Designing an antibody Fv against a Kytococcus acetyltransferase

The target is a predicted acetyltransferase from Kytococcus, possibly just one domain of it. The site is a helix and its neighbouring loops.

Target sequence: MSEVTIRSNPETSRYEALLDGEVVGLADYRLAGQTMEITHTETDAGHQGQGIAGQVVRTALDDARSKGLSVIPTCPYVENWISEHPDYQDLLAEKR

Starting Fv: VH: EVQLVESGGGLVQPGRSLRLSCAASGFNFDYGNMHWVRQAPGKGLEWVSGINGILDRTDYADSVKGRFTISRDNAKNSLYLQMNSLRAEDTALYYCAKDEFSDSDDIRYLAYWGQGTLVTVSS VL: DIQMTQSPSSLSASVGDRVTITCRASQSIGISLNWFQHKPGKAPKLLIYGASSLQSGVPSRFSGSGSGTDFTLTISSLQPEDFATYYCQQSYFYTPTTFGQGTKLEIK

A model of the two together, with the target as the first chain:
């Protein structure tokens, strides 16, 4: 199977998943101070059900950690993803 | 084992209020996405309300919006449904349910359910 | 809200029959479609998630297919314990979840 690669696209403020040179998934964000708000995710209709959105989100969260950012997951998909991944919950801007 | 146990159902008159509780165990409740689903006699399943685990964002079915309030108490591992201005059509078996999330599929689904608590709204 | 329409509303079948139940969404939901079995006095039980993924512990005679707006649940060889009501549920992100009206499967 071809592997998806994830790239950062800071000019458009998003992370992109690429398969065979084509964007097949994305996560949009906004930066405000030391906070990354992840606002939207999308996976192309023909590539749904393959875990692409999860790979994009994981990469975005790993990058936020490396940059010392906290995260606000306003995208419902990202909220659900973090709720099931305890190792990423320390990134939340507001903790429980 | 994920366990959800509803309570607080009973017989109430129209216009009155009732509060349902759901005691949860077997998972980290603090971040769990939780829902109420009901089934009226002779009818199908109807989603009533949900609350997300991270932002406490709530949503409601149109049929209950403005009358019902979902809430959670993480210290007690409990989910609540405050039901005000009850109507006869609110008569149902009320289930507490928990979302599960599949990374490999990017899909959410109501994987875990309680056994339900019966609410009867009748004169 | 996204409306989910199941067909048929009820169905009579015999043990060993192949049964199909369909669900149609009022707009595209990708593969965000789940199937449940519900028996009186029991909690609903998840069978299929993401249109076609079999939940752990569910017999392989259950299968699901479809994407977009049209979905199918199939029971390849009906067993006595399969007489129940079946529901589809859309779980599309960005909208409140909704259920189909149900399909009651009865013994002939």
């Amino acid at each position: 199977m071809s592997e998806v690669t994830i790239r950062s696209n800071p000019e458009t403020s998003r992370y992109e998943a690429l398969l065979d040179g084509e964007v097949v998934g994305l996560a949009d964000y906004r930066l405000a101070g030391q906070t990354m708000e992840i606002t939207h995710t999308e996976t192309d209709a023909g590539h749904q059900g393959q875990g692409i959105a999860g790979q994009v989100v994981r990469t975005a969260l790993d990058d936020a950690r490396s940059k010392g950012l906290s995260v606000i997951p306003t995208c419902p998909y990202v909220e659900n993803w973090i709720s099931e991944h305890p190792d990423y919950q320390d990134l939340l801007a507001e903790k429980r | 084992e994920v366990q959800l146990v509803e309570s607080g159902g009973g017989l109430v008159q129209p216009g009155r209020s009732l509060r349902l509780s759901c005691a949860a165990s077997g998972f980290n409740f603090d971040y769990g996405n939780m829902h109420w689903v009901r089934q009226a006699p002779g009818k199908g399943l109807e989603w009533v309300s949900g609350i997300n685990g991270i932002l406490d964002r709530t949503d409601y079915a149109d049929s209950v919006k403005g009358r019902f309030t979902i809430s959670r108490d993480n210290a007690k591992n409990s989910l609540y449904l405050q039901m005000n201005s009850l109507r006869a059509e609110d008569t149902a078996l009320y289930y507490c349910a928990k979302d599960e999330f599949s990374d490999s599929d990017d899909i959410r689904y109501l994987a875990y359910w309680g056994q339900g608590t019966l609410v009867t709204v009748s004169s | 809200d996204i409306q989910m329409t199941q067909s048929p509303s009820s169905l009579s079948a015999s043990v060993g029959d192949r049964v199909t139940i369909t669900c149609r969404a009022s707009q595209s939901i990708g593969i965000s479609l789940n199937w449940f079995q519900h028996k009186p006095g029991k909690a609903p039980k998840l069978l299929i998630y993401g249109a076609s993924s079999l939940q752990s512990g569910v017999p392989s005679r259950f299968s699901g297919s479809g994407s977009g707006t049209d979905f199918t649940l199939t029971i390849s060889s009906l067993q006595p314990e399969d007489f129940a009501t079946y529901y589809c549920q859309q779980s599309y992100f960005y909208t409140p979840t909704t259920f189909g009206q149900g399909t009651k499967l009865e013994i002939k």

Nobody has measured binding here, so every structure and outcome is a computed prediction. H: and L: mark the binder's heavy and light chains, and target residues have no prefix. Numbering runs sequentially along each chain.

At the start, the heavy-chain loops cover the helix from Tyr77 to Glu84 and reach Gly51 and the terminal Arg96, while CDR-L3 sits by Pro76. Each round modifies the best design so far, called the reference.

1. The replacements are H:Ser104Tyr, H:Asp105Leu and L:Tyr94Phe. H:Ser104 hydrogen-bonds to Gly51 backbone to backbone, H:Asp105 grazes that loop, and L:Tyr94 touches Pro76 and bonds to the Thr41 backbone. The modelled interaction gets stronger, and this becomes the reference. H:Tyr104 keeps the backbone bond and reaches Met1, H:Leu105 remains peripheral, and L:Phe94 lies against Cys75 and Pro76. Added nonpolar contact may help, though no replacement is tested alone.

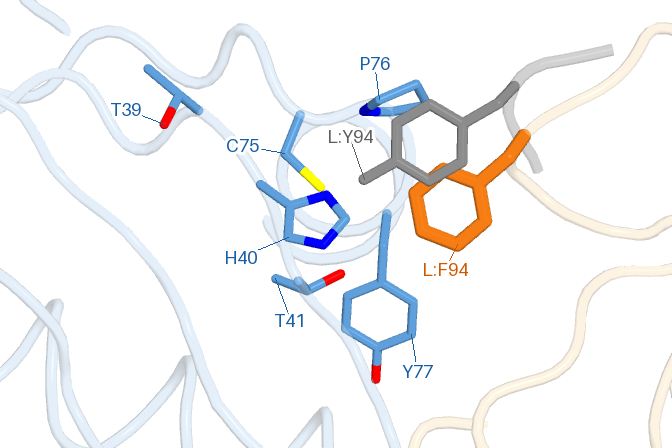
L:Tyr94Phe near Thr41, Cys75 and Pro76, with the old side chain gray, the new one orange and target residues blue. Dashes in these pictures mark polar contacts in a single prediction; only those that persist from model to model count as bonds in the text.

2. Next come H:Asp30Lys, H:Asn33Asp, H:Tyr104Met and H:Asp106Ile. H:Asp30 hydrogen-bonds to Arg96, H:Asn33 to Asn80 and Ser83, and the other two to the Gly51 loop. By the model, binding is much less likely, and the reference stays. No reliable pose emerges, but a new carboxylate at H:33 may suit this acidic helix poorly.

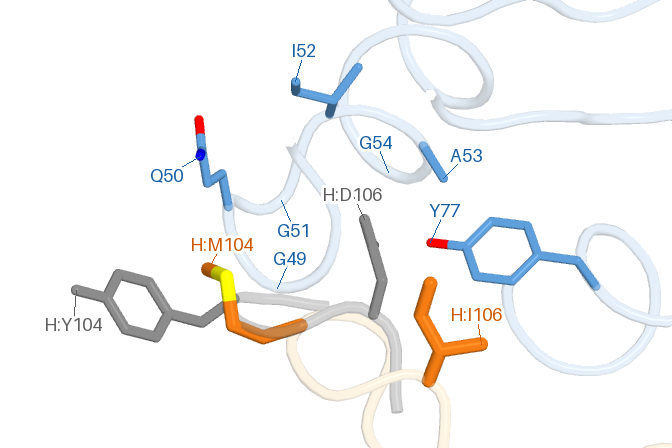
H:Asp106Ile and H:Tyr104Met beside Gly49 through Gly54 and Tyr77.

3. This round combines H:Ile54Val, H:Glu100Tyr, L:Ser53Asn and L:Phe93His. H:Ile54 occupies the patch around Ile82 and Leu92, H:Glu100 lies near Glu84, L:Ser53 has no stable contact, and L:Phe93 touches Tyr77 and Asn80. The modelled interaction strengthens, and all four carry forward. H:Val54 holds the patch, H:Tyr100 rests against Glu84, and neither light-chain residue engages steadily. Relieving repulsion at H:100 plausibly helps, although H:Asp99 now approaches Glu84 and H:Asp56 loses its Arg96 salt bridge.

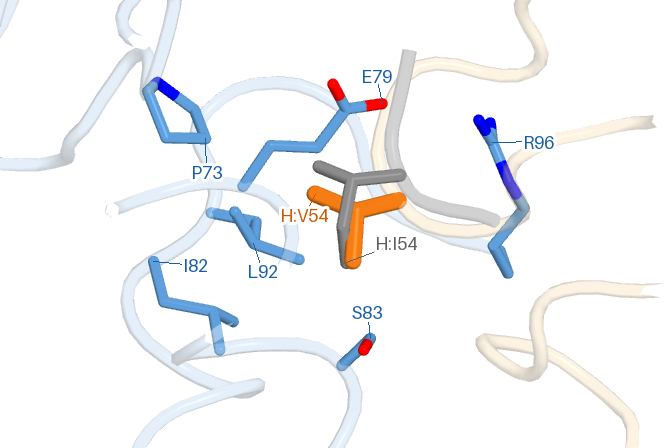
H:Ile54Val among Pro73, Glu79, Ile82, Ser83 and Leu92.

4. H:Val54Ile, H:Asp56Arg and H:Asp103Val alter contacts with the Ile82 patch, Arg96 and Trp81, respectively. This variant is far less likely to bind, by the model, and has no dependable placement. Isoleucine fits at H:54 in earlier designs, so likelier causes are a positive charge beside Arg96 or the loss of H:Asp103's hydrogen bond to Trp81.

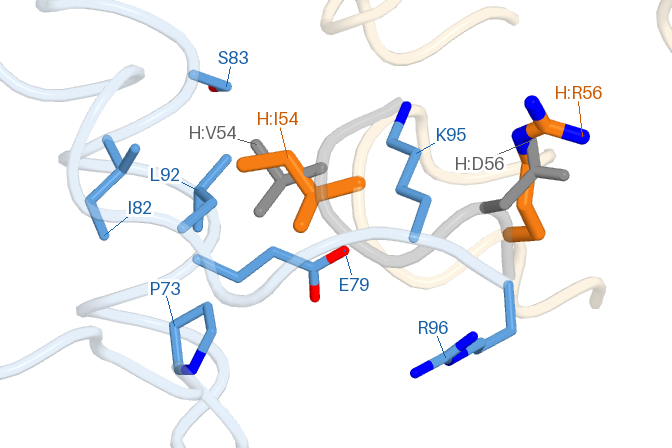
H:Val54Ile and H:Asp56Arg near Ile82, Leu92, Lys95 and Arg96.

5. H:Gly53Gln changes a residue whose backbone bonds to Arg96, and H:Arg57Lys changes a salt-bridge partner of Glu79. The modelled interaction gets much weaker, with the pose unresolved. Glutamine may crowd the turn, or lysine may lack arginine's reach and bonding geometry.

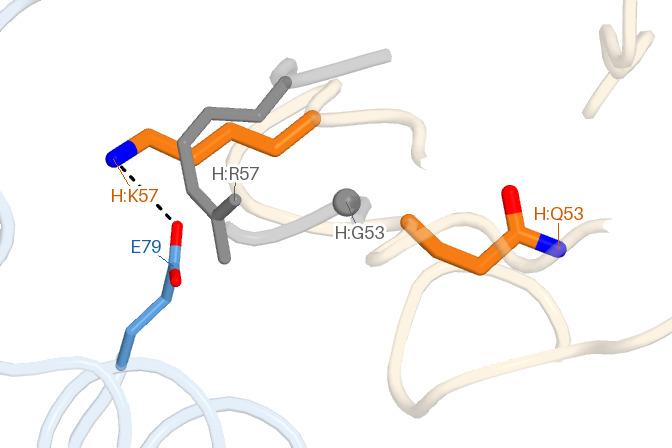
H:Arg57Lys and H:Gly53Gln near Glu79.

6. With H:Tyr31Glu and H:Tyr104Leu, two rings are exchanged. The first lies on Gln89, Leu92 and Arg96, the second along Gly49 to Gly51. The model makes binding much less likely and cannot settle on a complex. Glutamate probably cannot supply the ring's broad contact, even with a positive charge nearby.

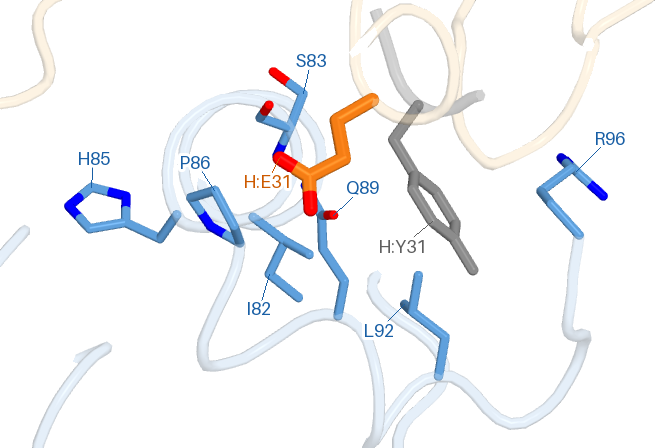
H:Tyr31Glu, overlaid on the earlier design's pose, near Gln89, Leu92 and Arg96.

7. The set here is H:Tyr31Trp, H:Asn33Ile, H:Asn52Val and H:Lys98Arg. In order, the old residues cover Leu92, hydrogen-bond to Asn80, brush Glu79 and pair with Glu84. A far weaker modelled interaction follows, without trustworthy contacts. Swapping amides for branched hydrocarbons may leave polar groups on the helix unpartnered.

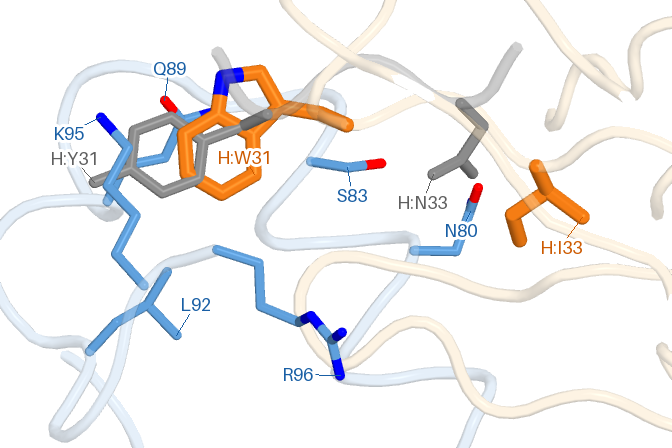
H:Tyr31Trp and H:Asn33Ile near Asn80, Gln89, Leu92 and Arg96.

8. H:Tyr31Glu, at the Leu92 contact, now accompanies H:Phe101Trp, whose original ring sits against Tyr77, Asn80 and Trp81. Predicted binding becomes much less likely, and the geometry is uncertain. The glutamate shared with round 6 is suspect, but tryptophan could also be too bulky.

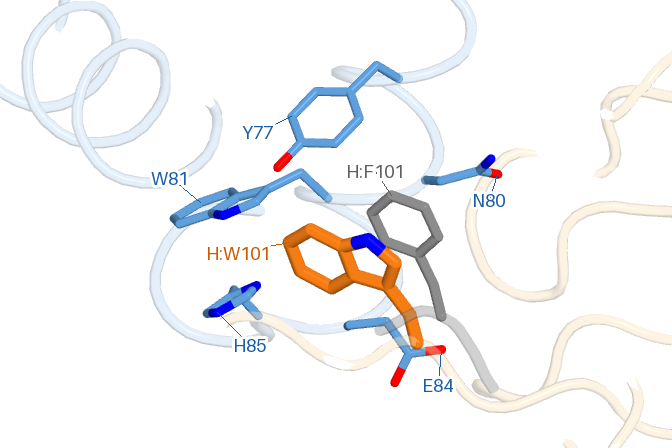
H:Phe101Trp beside Tyr77, Asn80, Trp81 and Glu84.

9. This round tries H:Val54Pro, H:Asp103Glu, L:Ile31Asn and L:His93Phe. H:Val54 fills the Ile82 patch, H:Asp103 bonds to Tyr77 and Trp81, and the light-chain pair lack steady contacts. The modelled interaction weakens sharply. H:Glu103 gains a salt bridge to Arg58 and L:Phe93 regains Tyr77 and Asn80, but H:Pro54 loses Glu79, Ile82 and the backbone bond to Arg96. Proline has no backbone NH, and its losses may outweigh those gains.

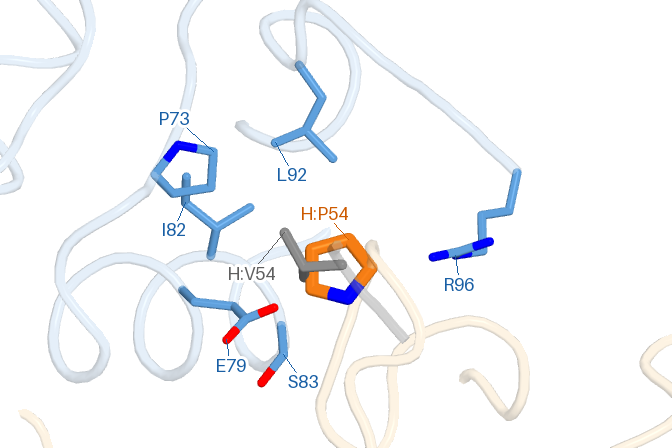
H:Val54Pro among Glu79, Ile82, Leu92 and Arg96.

10. H:Asn28Leu, H:Asp56Gln, H:Arg57His and H:Tyr100Lys change the partners of Gln89, Arg96, Glu79 and Glu84, respectively. Binding is far less likely, by the model. The Fv sits differently, with H:Leu28 on Gln89, H:Lys100 paired with Glu84, and H:Gln56 and H:His57 disengaged. The new salt bridge apparently cannot offset the CDR-H2 losses, though the shifted pose clouds the comparison.

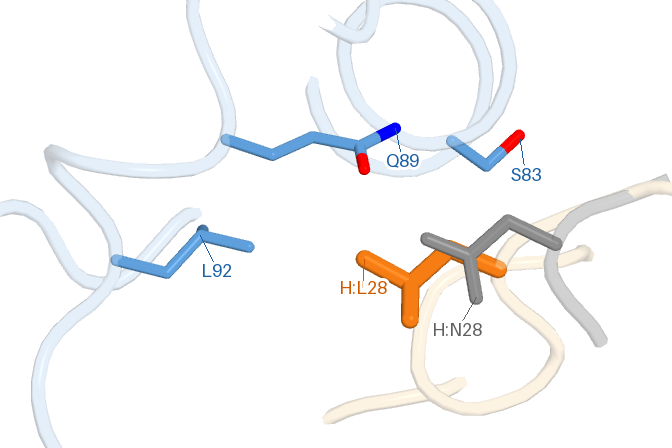
H:Asn28Leu near Ser83, Gln89 and Leu92, with the old binder overlaid on the new pose.

11. H:Asn52Ser, H:Asp56Thr and H:Arg57Gln modify the loop facing Glu79 and Arg96, while H:Phe101Met replaces the ring against Trp81. The modelled interaction is much weaker, and no clear docking results. Losing either the Glu79 salt bridge or the aromatic contact could account for it.

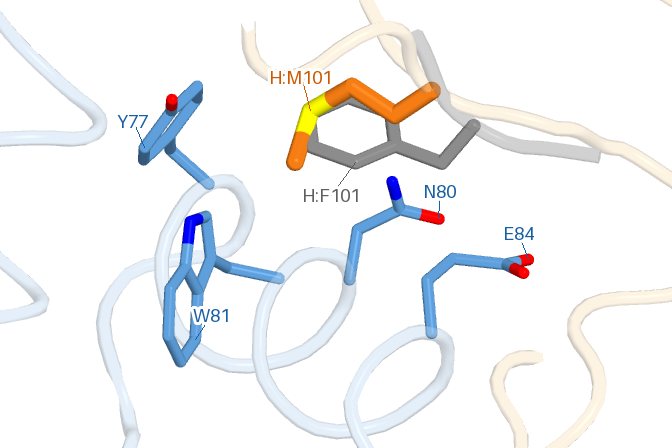
H:Phe101Met near Tyr77, Asn80, Trp81 and Glu84.

12. H:Asn52Ile and H:Phe101Asn revisit the light Glu79 contact and the ring beside Tyr77 and Trp81. The model finds binding much less likely and leaves the orientation in doubt. A small amide is probably a poor substitute next to these aromatics.

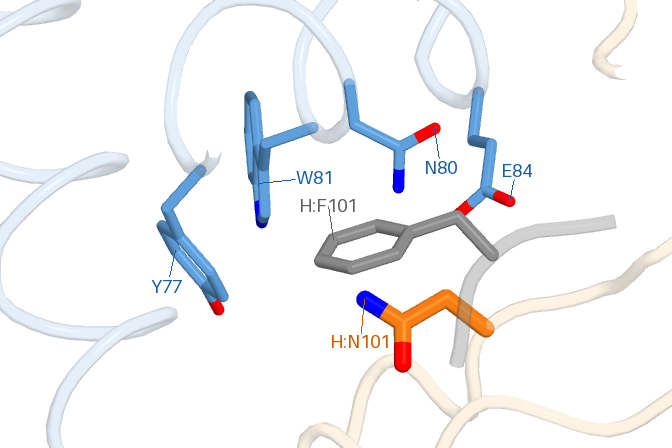
H:Phe101Asn with Tyr77, Asn80, Trp81 and Glu84.

13. The replacements are H:Asn28Tyr, H:Tyr31Arg, H:Asn33Gly and H:Phe101Ile, at residues touching Gln89, Arg96, Asn80 and Trp81, respectively. The modelled interaction gets far weaker. With no credible structure the cause is unclear, though removing both rings and the amide that bonds Asn80 is probably costly.

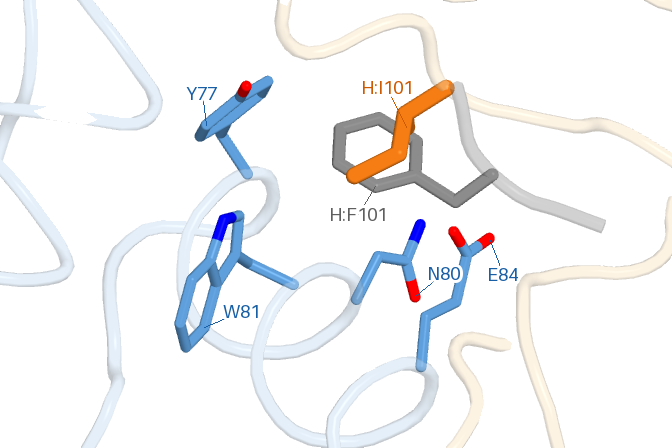
H:Phe101Ile next to Tyr77, Asn80, Trp81 and Glu84.

14. The reference, still the round 3 design, receives H:Asp56Gly and H:Asp106Gly. These aspartates rest against Arg96 and Tyr77, respectively. The design is more likely to bind, by the model, and becomes the reference. The glycines only skim those residues, but H:Asn52 now hydrogen-bonds to Glu79, and the H:Tyr31 backbone to Ser83. Less negative charge or freer backbones may let the loops seat better.

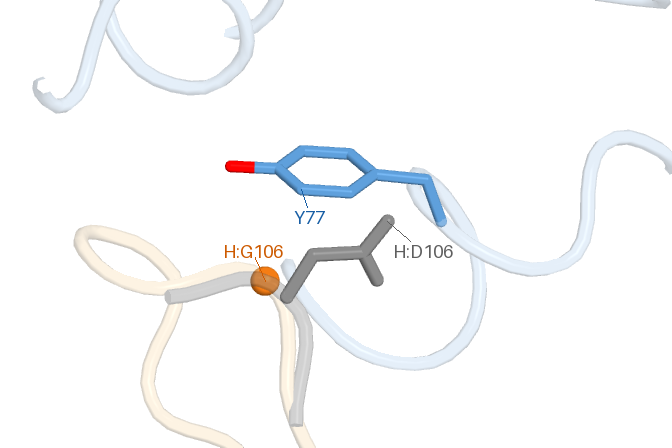
H:Asp106Gly beside Tyr77.

15. Next are H:Leu55Val, H:Lys98Asn, H:Tyr100Ile and H:Gly106Asp. H:Leu55 touches Pro73 and bonds through its backbone to Glu79 and Arg96, H:Lys98 and H:Tyr100 meet Glu84, and H:Gly106 grazes Tyr77. The modelled interaction weakens greatly, so none is kept. H:Ile100 and H:Asp106 touch the same partners, but H:Val55 retains only packing against Glu79, and the Glu84 salt bridge disappears. The losses at H:55 and H:98 are plausible causes.

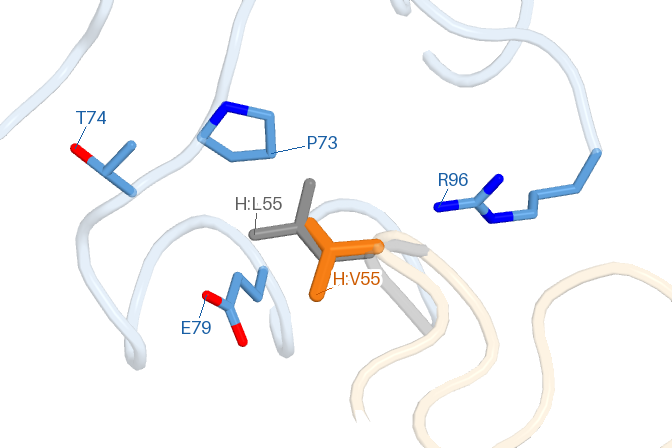
H:Leu55Val near Pro73, Thr74, Glu79 and Arg96.

16. H:Asn33Met replaces the amide bonded to Asn80, and H:Arg57Trp the arginine linking Glu79 and the Thr74 backbone. By the model, binding is much less likely, with no convincing pose. Presumably these largely nonpolar side chains cannot reproduce that polar network.

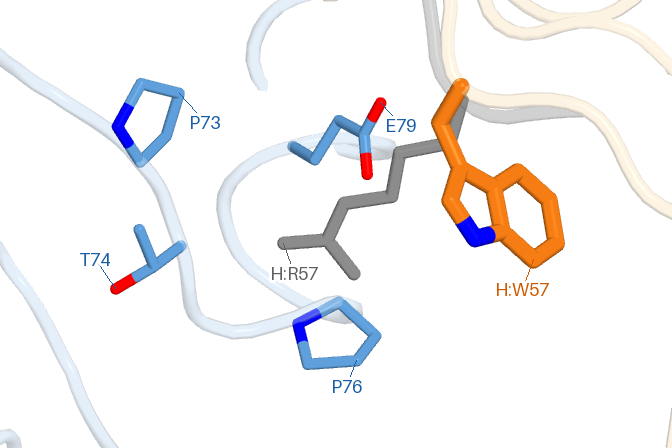
H:Arg57Trp, overlaid on the earlier design's pose, near Pro73, Thr74, Pro76 and Glu79.

The best design overall comes from round 14 and also carries the replacements of rounds 1 and 3. Its modelled interaction is far stronger than that of the starting Fv.

Final Fv: VH: EVQLVESGGGLVQPGRSLRLSCAASGFNFDYGNMHWVRQAPGKGLEWVSGINGVLGRTDYADSVKGRFTISRDNAKNSLYLQMNSLRAEDTALYYCAKDYFSDYLGIRYLAYWGQGTLVTVSS VL: DIQMTQSPSSLSASVGDRVTITCRASQSIGISLNWFQHKPGKAPKLLIYGASNLQSGVPSRFSGSGSGTDFTLTISSLQPEDFATYYCQQSYHFTPTTFGQGTKLEIK

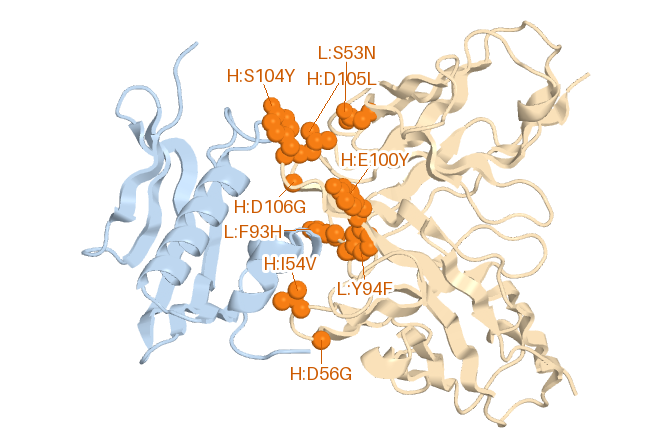
The final complex, with the target pale blue, the binder pale orange and side chains that differ from the start as orange spheres.

The predictions favor a heavy-chain interface built around the helix. They favor tyrosine at H:31 against Gln89, Leu92 and Arg96, and phenylalanine at H:101 against Tyr77, Asn80 and Trp81. Aliphatic H:Val54 and H:Leu55 together cover Pro73, Ile82 and Leu92 while offering backbone hydrogen bonds, and H:Tyr104 lies along the Gly51 loop.

The preferred polar partners are H:Arg57 and H:Asn52 for Glu79, H:Asn33 for Asn80, H:Asp103 for Trp81 and His85, and H:Lys98 for Glu84, with neutral H:Tyr100 alongside. Glycines are favored at H:56 and H:106.

The predictions argue against proline at H:54, a positive charge beside Arg96, exchanging the rings at H:31 and H:101, and giving up the salt bridges to Glu79 and Glu84. Every round changes several residues, so each single-position preference remains an inference.